The starting design was a 68-residue helical minibinder that laid its third and fourth helices across strands and neighbouring loops of its target, a bacterial intradiol ring-cleavage dioxygenase domain-containing protein.

Target sequence: MATLSDTKEPGEPLRVNGRVFAPDGTTPAAGVLLYVYHTDAGGRYNRWPGTGPRLKGWMKTGADGRYEYRTIRPAAYPGGTTAAHVHTQMWGPGVPPQYGADLLFEGDPHLTDEERRRSAGSGRFAFVRPAQRDAQGTWRAVHDIRLKSSGDRFEDNTMHGLTPCGVRP

Starting binder: MTLEEAKKKIDSMNNEEILAQMMDFVKERGVSQEIYDQVEGLYDVDLTNEELKAIAKSYLEFVEELSQ

Predicted starting complex, target first:
Amino acid sequence: MATLSDTKEPGEPLRVNGRVFAPDGTTPAAGVLLYVYHTDAGGRYNRWPGTGPRLKGWMKTGADGRYEYRTIRPAAYPGGTTAAHVHTQMWGPGVPPQYGADLLFEGDPHLTDEERRRSAGSGRFAFVRPAQRDAQGTWRAVHDIRLKSSGDRFEDNTMHGLTPCGVRP
Amino acid sequence: MTLEEAKKKIDSMNNEEILAQMMDFVKERGVSQEIYDQVEGLYDVDLTNEELKAIAKSYLEFVEELSQ
């Protein structure tokens, strides 16, 4: 389990868990490296514009494809129209580097009809997820991910602050 | 060091050597601080040597592409 935020980080505690599956959608994918990053409770990746995300980390899936991380709930960008989201990259042996669907949260006022429809059509790989508090008051969400058989083109857009608002950075 | 030289050296390296090589390669290419920080985060993950070799080769390929 990775921890993306320390105990002093402002925001609502969140735990996300899930399973990564091979492109067939049924075979658990072990040894997959996930790189996860998101905005803070103020909707910013860092305190200073033009610097990268401070809430980030790597984790590896277990033999059963399971992963888990602890963080805080991301906030939407200030003044923007994009739903709050968590970015996930996948790497690993036999894994063409790729982005997974962004984790989105049910009830977000910025969710588009397209996002809702795409998620509803994705079965277990729905990415607009309910979050529920556990007995300790920590939000819990499940994000199952299906690997693509081909990778994505990566850009040096992890230098946030140069990415226009409303475009998925 | 060229991409192909770096990838070849990785085949005979342990995890500490591979991580150091990745960090040096990223610095040499002059990509963003975020990419450097992303690689640095791999020190915190418990990886087999085989796992790290595969990831490193893919990662260096992307860094090379981004620097062009």

From helix 3 and the following loop, binder Gln38, Leu42 and Val45 gathered around target Trp58. On helix 4, binder Ser58, Tyr59 and Phe62 covered target Trp91, while binder Leu47 and Ile55 met target Leu33. Polar contacts included those to target Lys60 and Asp156. Every structure described here, and every gain, loss or lack of change, was estimated by computation rather than measured.

The first design changed binder Phe62 to Tyr, which was predicted to be strongly deleterious. The phenyl ring had rested against target Trp91, Pro97 and Phe154, and the mutant yielded no reliable binding mode. The starting interface may have been unable to absorb the cost of a hydroxyl among these nonpolar groups.

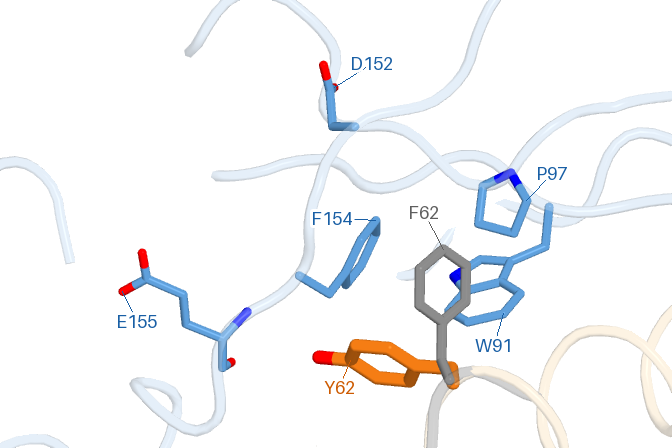
Phe62 to Tyr overlaid on the earlier pose, with the old side chain gray, the new one orange and target residues, including Trp91, Pro97 and Phe154, blue. In every panel, a dashed line is a polar contact in that particular model; the text goes by what most predictions agree on, which may be fewer bonds.

Mutating binder Ser32 to Phe was also predicted to be strongly deleterious. This loop serine had hydrogen-bonded to target Asp156 through both backbone and side chain. Phenylalanine is much larger and lacks the hydroxyl, but its placement was too uncertain to show which difference mattered.

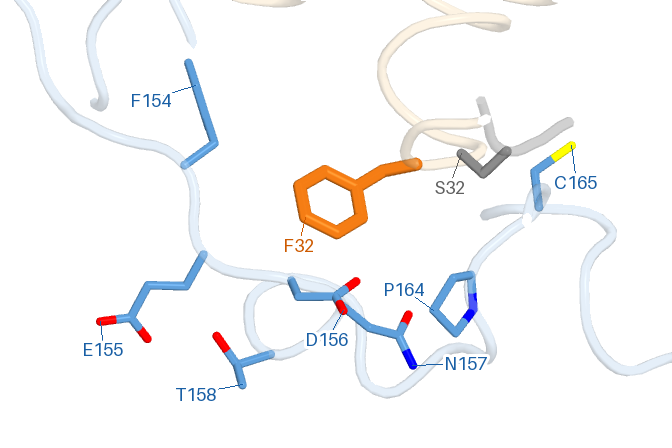
Ser32 to Phe near target Glu155, Asp156 and Thr158.

Binder Ile35 to Tyr and Gln38 to Ile, made together, were predicted to be highly deleterious. Ile35 had touched target Asp156, while Gln38 had lain against target Tyr35 and Trp58 and hydrogen-bonded to target Gln89. An isoleucine side chain cannot form that bond, although with no credible complex and both positions changed, the cause stayed open.

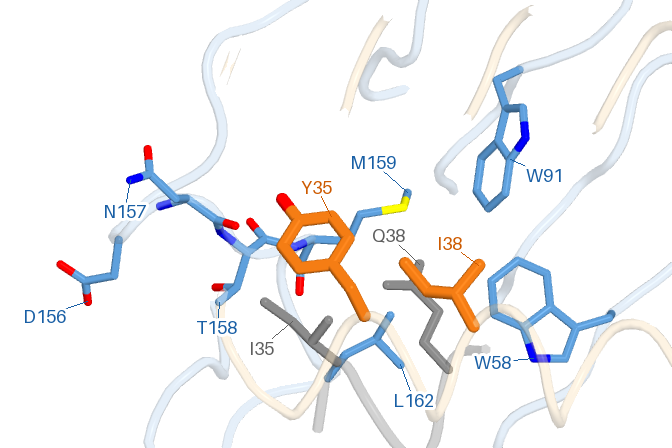
Ile35 to Tyr and Gln38 to Ile with target Trp58, Trp91 and Asp156.

The next design paired binder Leu42 to Glu with Glu51 to Pro and was predicted to be severely deleterious. Leu42 had contacted target Trp58, and Glu51 had formed a salt bridge with target Lys60. No dependable pose remained. A charge beside the indole, loss of the ion pair or a proline in helix 4 could each have contributed.

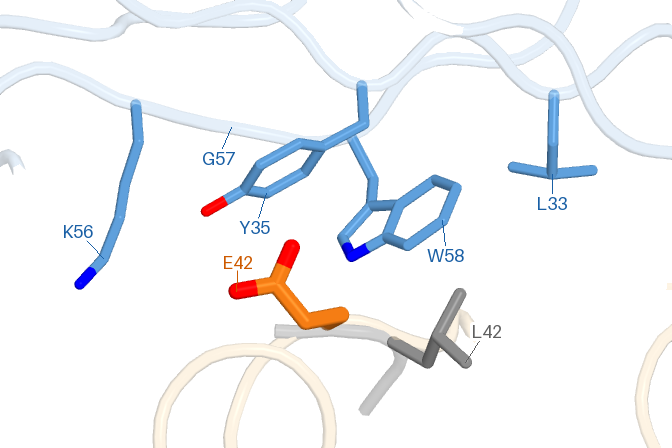
Leu42 to Glu overlaid on the earlier pose, near target Leu33, Tyr35 and Trp58.

For binder Val31 to Leu with Phe62 to Asn, the predicted effect was again strongly deleterious. Val31 had only grazed target Asp156, whereas Phe62 had occupied the patch around target Trp91. Losing the ring was a plausible cause, but the mutations were not separated and the binder could not be placed with confidence.

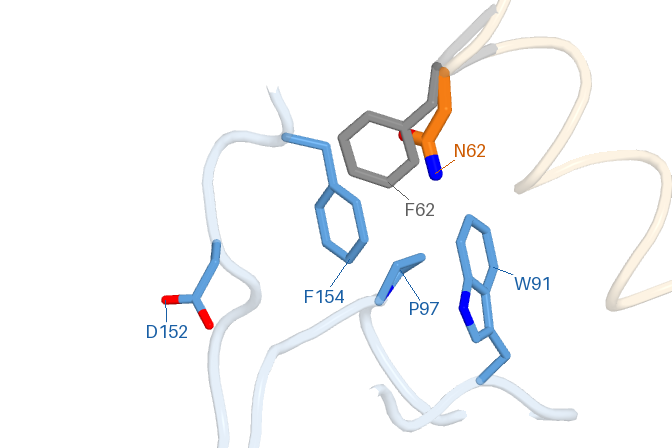
Phe62 to Asn overlaid on the earlier pose, near target Trp91, Pro97 and Phe154.

Combining binder Ser32 to His with Leu47 to Ala was predicted to be highly deleterious. The design removed both the hydroxyl that had bonded to target Asp156 and the branched side chain that had covered target Leu33. Either loss might explain why no clear binding mode emerged.

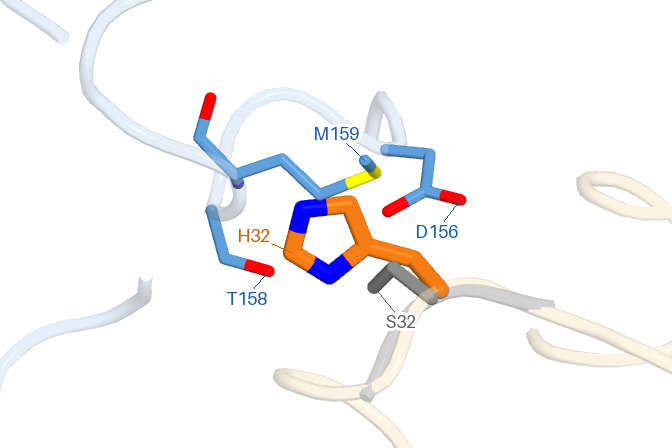
Ser32 to His overlaid on the earlier pose, near target Asp156, Thr158 and Met159.

On its own, binder Val31 to Tyr was predicted to be strongly deleterious. The valine's marginal contact with target Asp156 did not account for the loss of a reliable pose. Perhaps the binder's loop could not accommodate a large ring without rearranging.

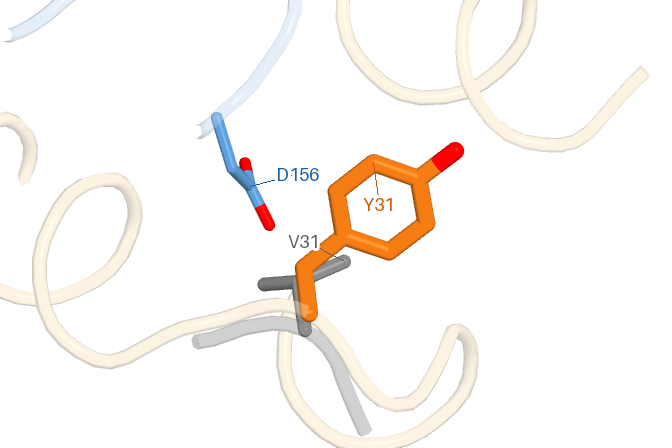
Val31 to Tyr beside target Asp156.

A charge reversal, binder Glu51 to Arg, was predicted to be severely deleterious. The glutamate on helix 4 had rested against target Lys60 and formed a salt bridge with it, and the mutant had no well-defined position on the target. Arginine probably turned that attraction into repulsion between two positive charges.

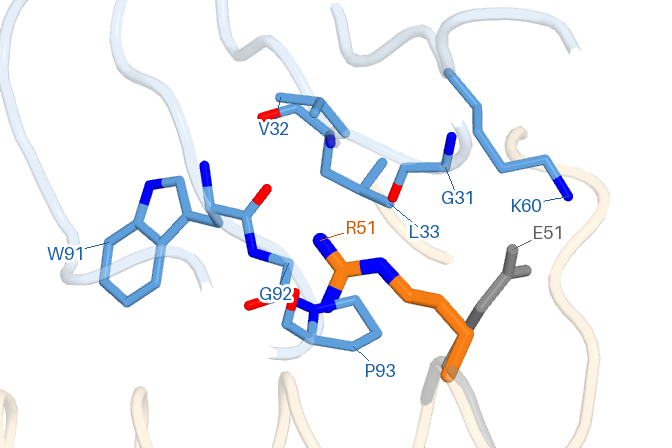
Glu51 to Arg overlaid on the earlier pose, near target Leu33, Lys60 and Pro93.

Changing binder Ile35 to Leu was predicted to be beneficial, and this design replaced the start as the current lead. Isoleucine had leaned on target Asp156, whereas leucine just brushed target Met159. The hydrogen bonds from binder Ser32 to target Asp156 and from binder Glu34 to the backbone of target Gly52 disappeared. These contacts did not explain the gain, though leucine's greater preference for helices may have helped in helix 3.

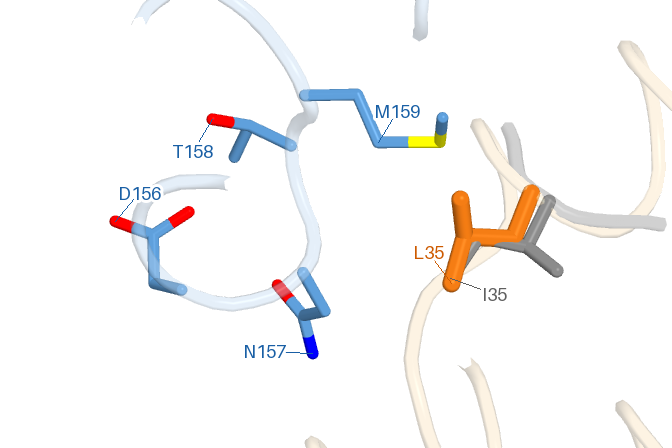
Ile35 to Leu near target Asp156, Thr158 and Met159.

Binder Ile55 to Val together with Ser67 to Ala, both on helix 4, was predicted to be beneficial, and the pair joined Leu35 in the current lead. Isoleucine had contacted target Leu33 and Gly92, while valine met target Leu33 and Trp91. Position 67 made no lasting contact with the target in either form. The shorter valine may have fitted more snugly against the strands, or alanine may have steadied the helix, but neither mutation was tested alone.

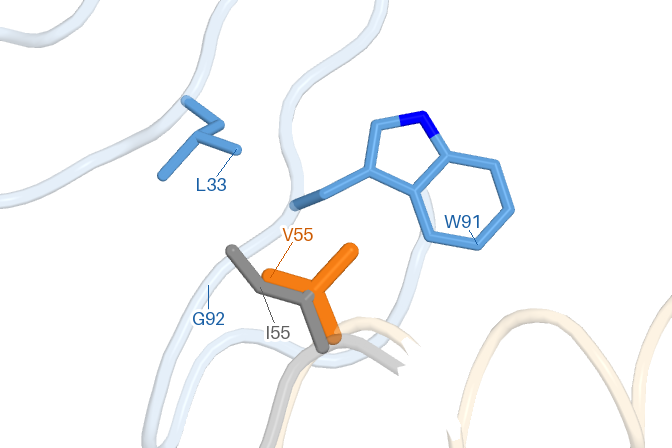
Ile55 to Val with target Leu33, Trp91 and Gly92.

In this background, binder Phe62 to Gln was predicted to be strongly deleterious. The ring had lain against target Trp91 and Phe154, and with glutamine no trustworthy complex was obtained. The interface at this stage apparently depended on a nonpolar side chain to cover those two aromatic residues.

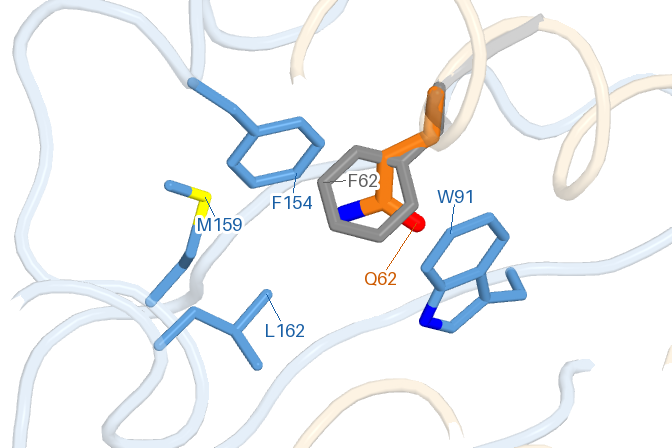
Phe62 to Gln overlaid on the earlier pose, near target Trp91, Phe154 and Met159.

Mutation of binder Ala54 to Gly was predicted to be deleterious. The alanine's methyl group had touched target Pro93, whereas glycine kept no persistent contact. Removing even this small nonpolar surface may have carried a cost, and the flexibility of glycine could also have loosened helix 4.

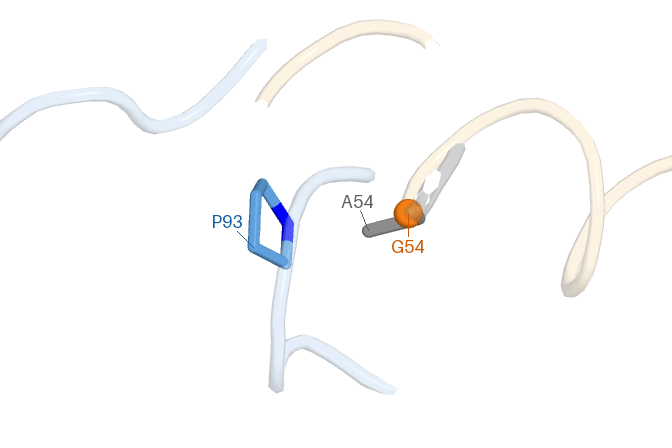
Ala54 to Gly beside target Pro93.

Binder Ser32 to Ala was predicted to be neutral and was not kept. In the current lead the serine had already lost its bonds to target Asp156, and neither it nor alanine engaged the target consistently. The hydroxyl therefore seemed dispensable here. The earlier loss with phenylalanine may have reflected its bulk, or a need for those bonds in the starting design.

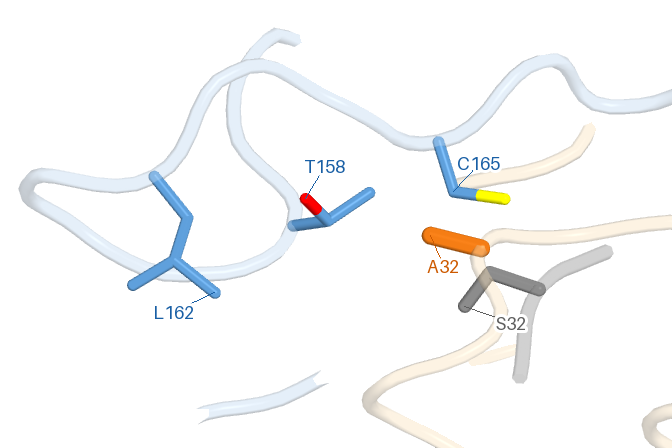
Ser32 to Ala with target Thr158, Leu162 and Cys165.

The design carrying binder Tyr59 to Phe and Phe62 to Leu was predicted to be neutral, leaving the current lead unchanged. Position 59 stayed against target Trp91 without its hydroxyl. Leu62 preserved the contacts with target Trp91 and Phe154 and added target Pro97, while binder Leu66 came to rest on target Leu162. At least in combination, these alternative nonpolar side chains appeared to cover the patch about as well as the originals.

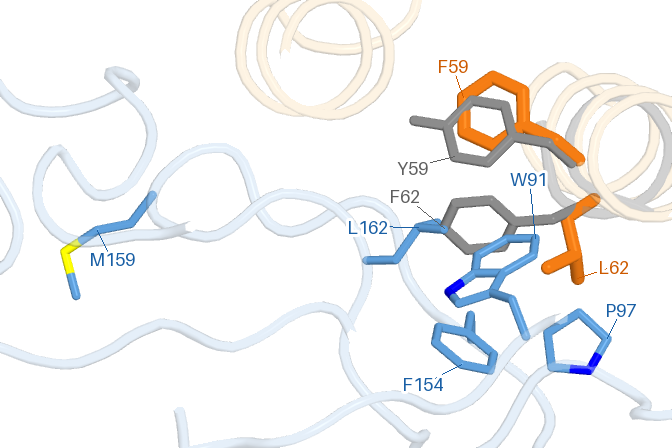
Tyr59 to Phe and Phe62 to Leu with target Trp91, Pro97 and Phe154.

On helix 3, binder Asp37 to Ala was predicted to be neutral and was not carried forward. The aspartate had hydrogen-bonded to the backbone of target Gly52, and alanine made only a glancing contact with target Lys56. That bond may have been worth little, as is common where water competes for the same partners, or alanine's preference for helices may have offset its loss.

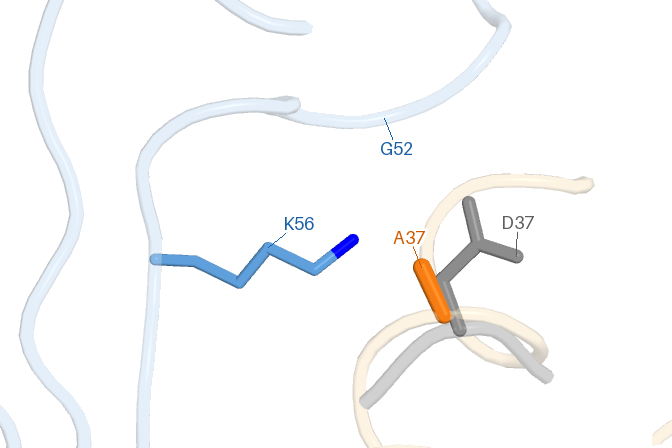
Asp37 to Ala near target Gly52 and Lys56.

Changing binder Leu42 to Phe was predicted to be deleterious. Both side chains lay against target Trp58, but in the mutant binder Glu51 lost its close packing with target Lys60, as did binder Ser58 with target Pro97. The larger ring on helix 3 may have altered how helix 4 sat, so that a contact preserved locally came at a price elsewhere.

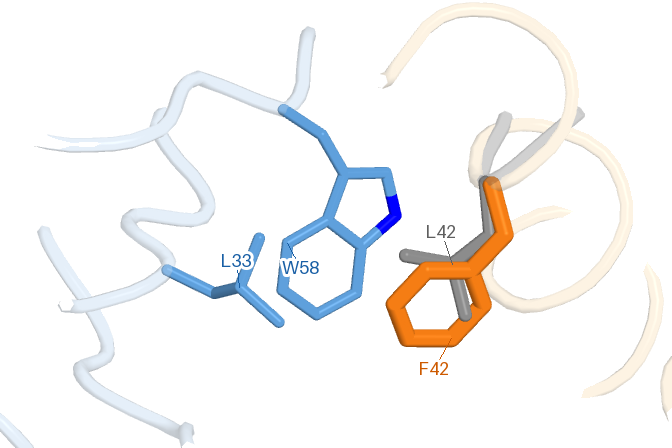
Leu42 to Phe with target Leu33 and Trp58.

For binder Val45 to Ile, in the loop between helices 3 and 4, the predicted effect was neutral, and valine was retained. Isoleucine kept the contact with target Trp58 and also reached target Leu33. There seemed to be room for an extra carbon, but the added contact brought no evident advantage.

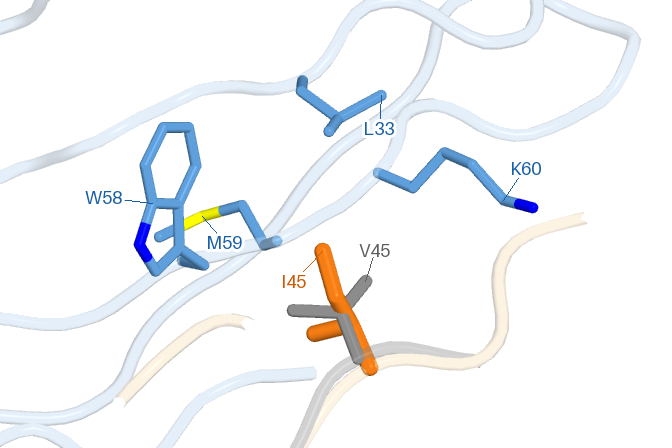
Val45 to Ile near target Leu33, Trp58 and Lys60.

Binder Met23 to Lys was predicted to be beneficial and was added to the current lead. Neither side chain at this helix 2 position made a sustained contact with the target, so the contacts offered no explanation. An indirect effect on the binder's own fold or surface charge was possible.

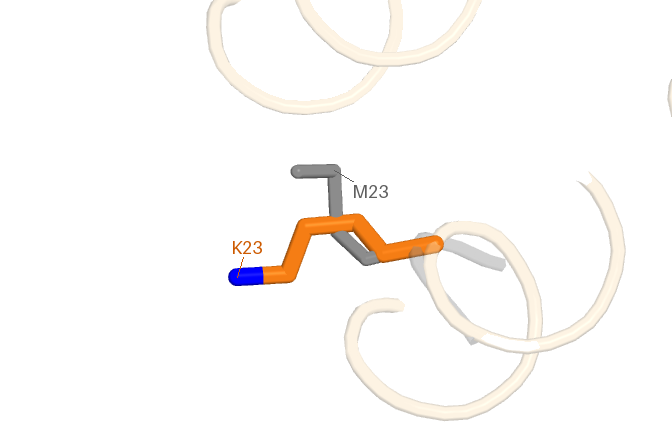
Met23 to Lys, with no target residue near enough to be drawn.

With Lys23 in place, binder Phe62 to Gln was predicted to be neutral and was not adopted. Phenylalanine had contacted target Trp91, Phe154 and Met159. The binder shifted on the target, and glutamine lay against target Trp91, Pro97 and Phe154. The same mutation had been strongly deleterious before Lys23 was introduced, which suggested that the improved binder could settle into an adjusted pose and relied less on this one ring.

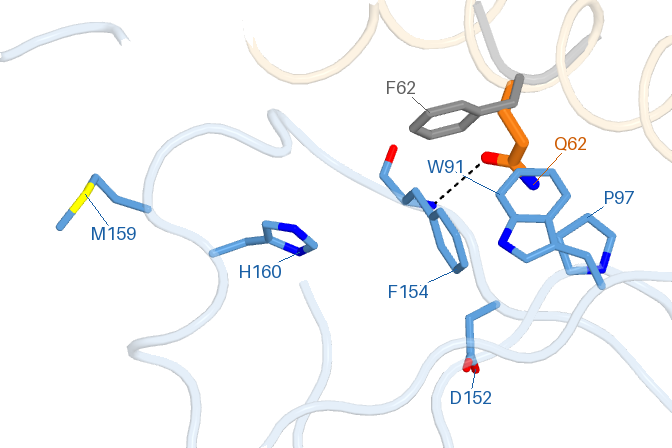
Phe62 to Gln with target Trp91, Pro97, Phe154 and Met159.

The best design overall combined binder Met23 to Lys, Ile35 to Leu, Ile55 to Val and Ser67 to Ala. It was predicted to be far better than the start, and its interface was modelled with confidence.

Final binder: MTLEEAKKKIDSMNNEEILAQMKDFVKERGVSQELYDQVEGLYDVDLTNEELKAVAKSYLEFVEELAQ

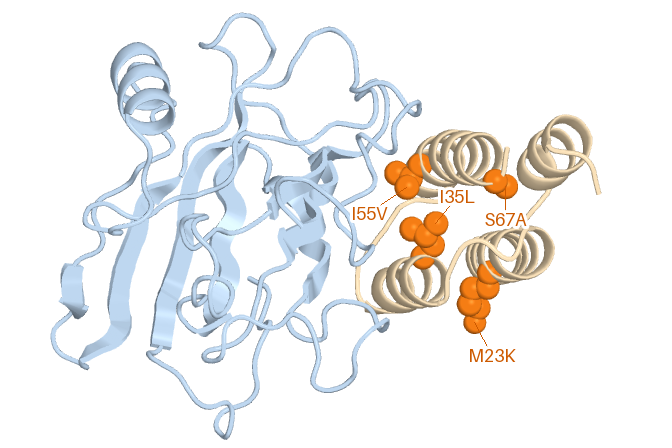
The whole final complex, with the target pale blue, the binder pale orange and the side chains that differ from the start as orange spheres.

Taken together, the predictions favored a binder that covered target Trp58 and Trp91 and the nonpolar surface around them. At target Trp58, the best design kept binder Gln38, which also hydrogen-bonded to target Gln89, along with aliphatic side chains: leucine rather than phenylalanine at binder position 42, and valine at 45, where isoleucine did about as well. Binder Leu47 and Val55 covered target Leu33, and the methyl group of binder Ala54 met target Pro93. At target Trp91, binder Ser58 was accompanied by an aromatic ring at 59 and a nonpolar residue at 62, where phenylalanine was the safest choice and glutamine was tolerated only with Lys23 present. An acidic residue at binder position 51 was favored opposite target Lys60, and binder Leu35 and Lys23 helped for reasons that their contacts did not reveal. The side-chain hydrogen bonds of binder Ser32 and Asp37 appeared dispensable in the improved designs. The predictions argued against large rings at binder positions 31, 32 and 42, a positive charge at 51, glycine at 54 and, in the earlier backgrounds, polar groups at 62.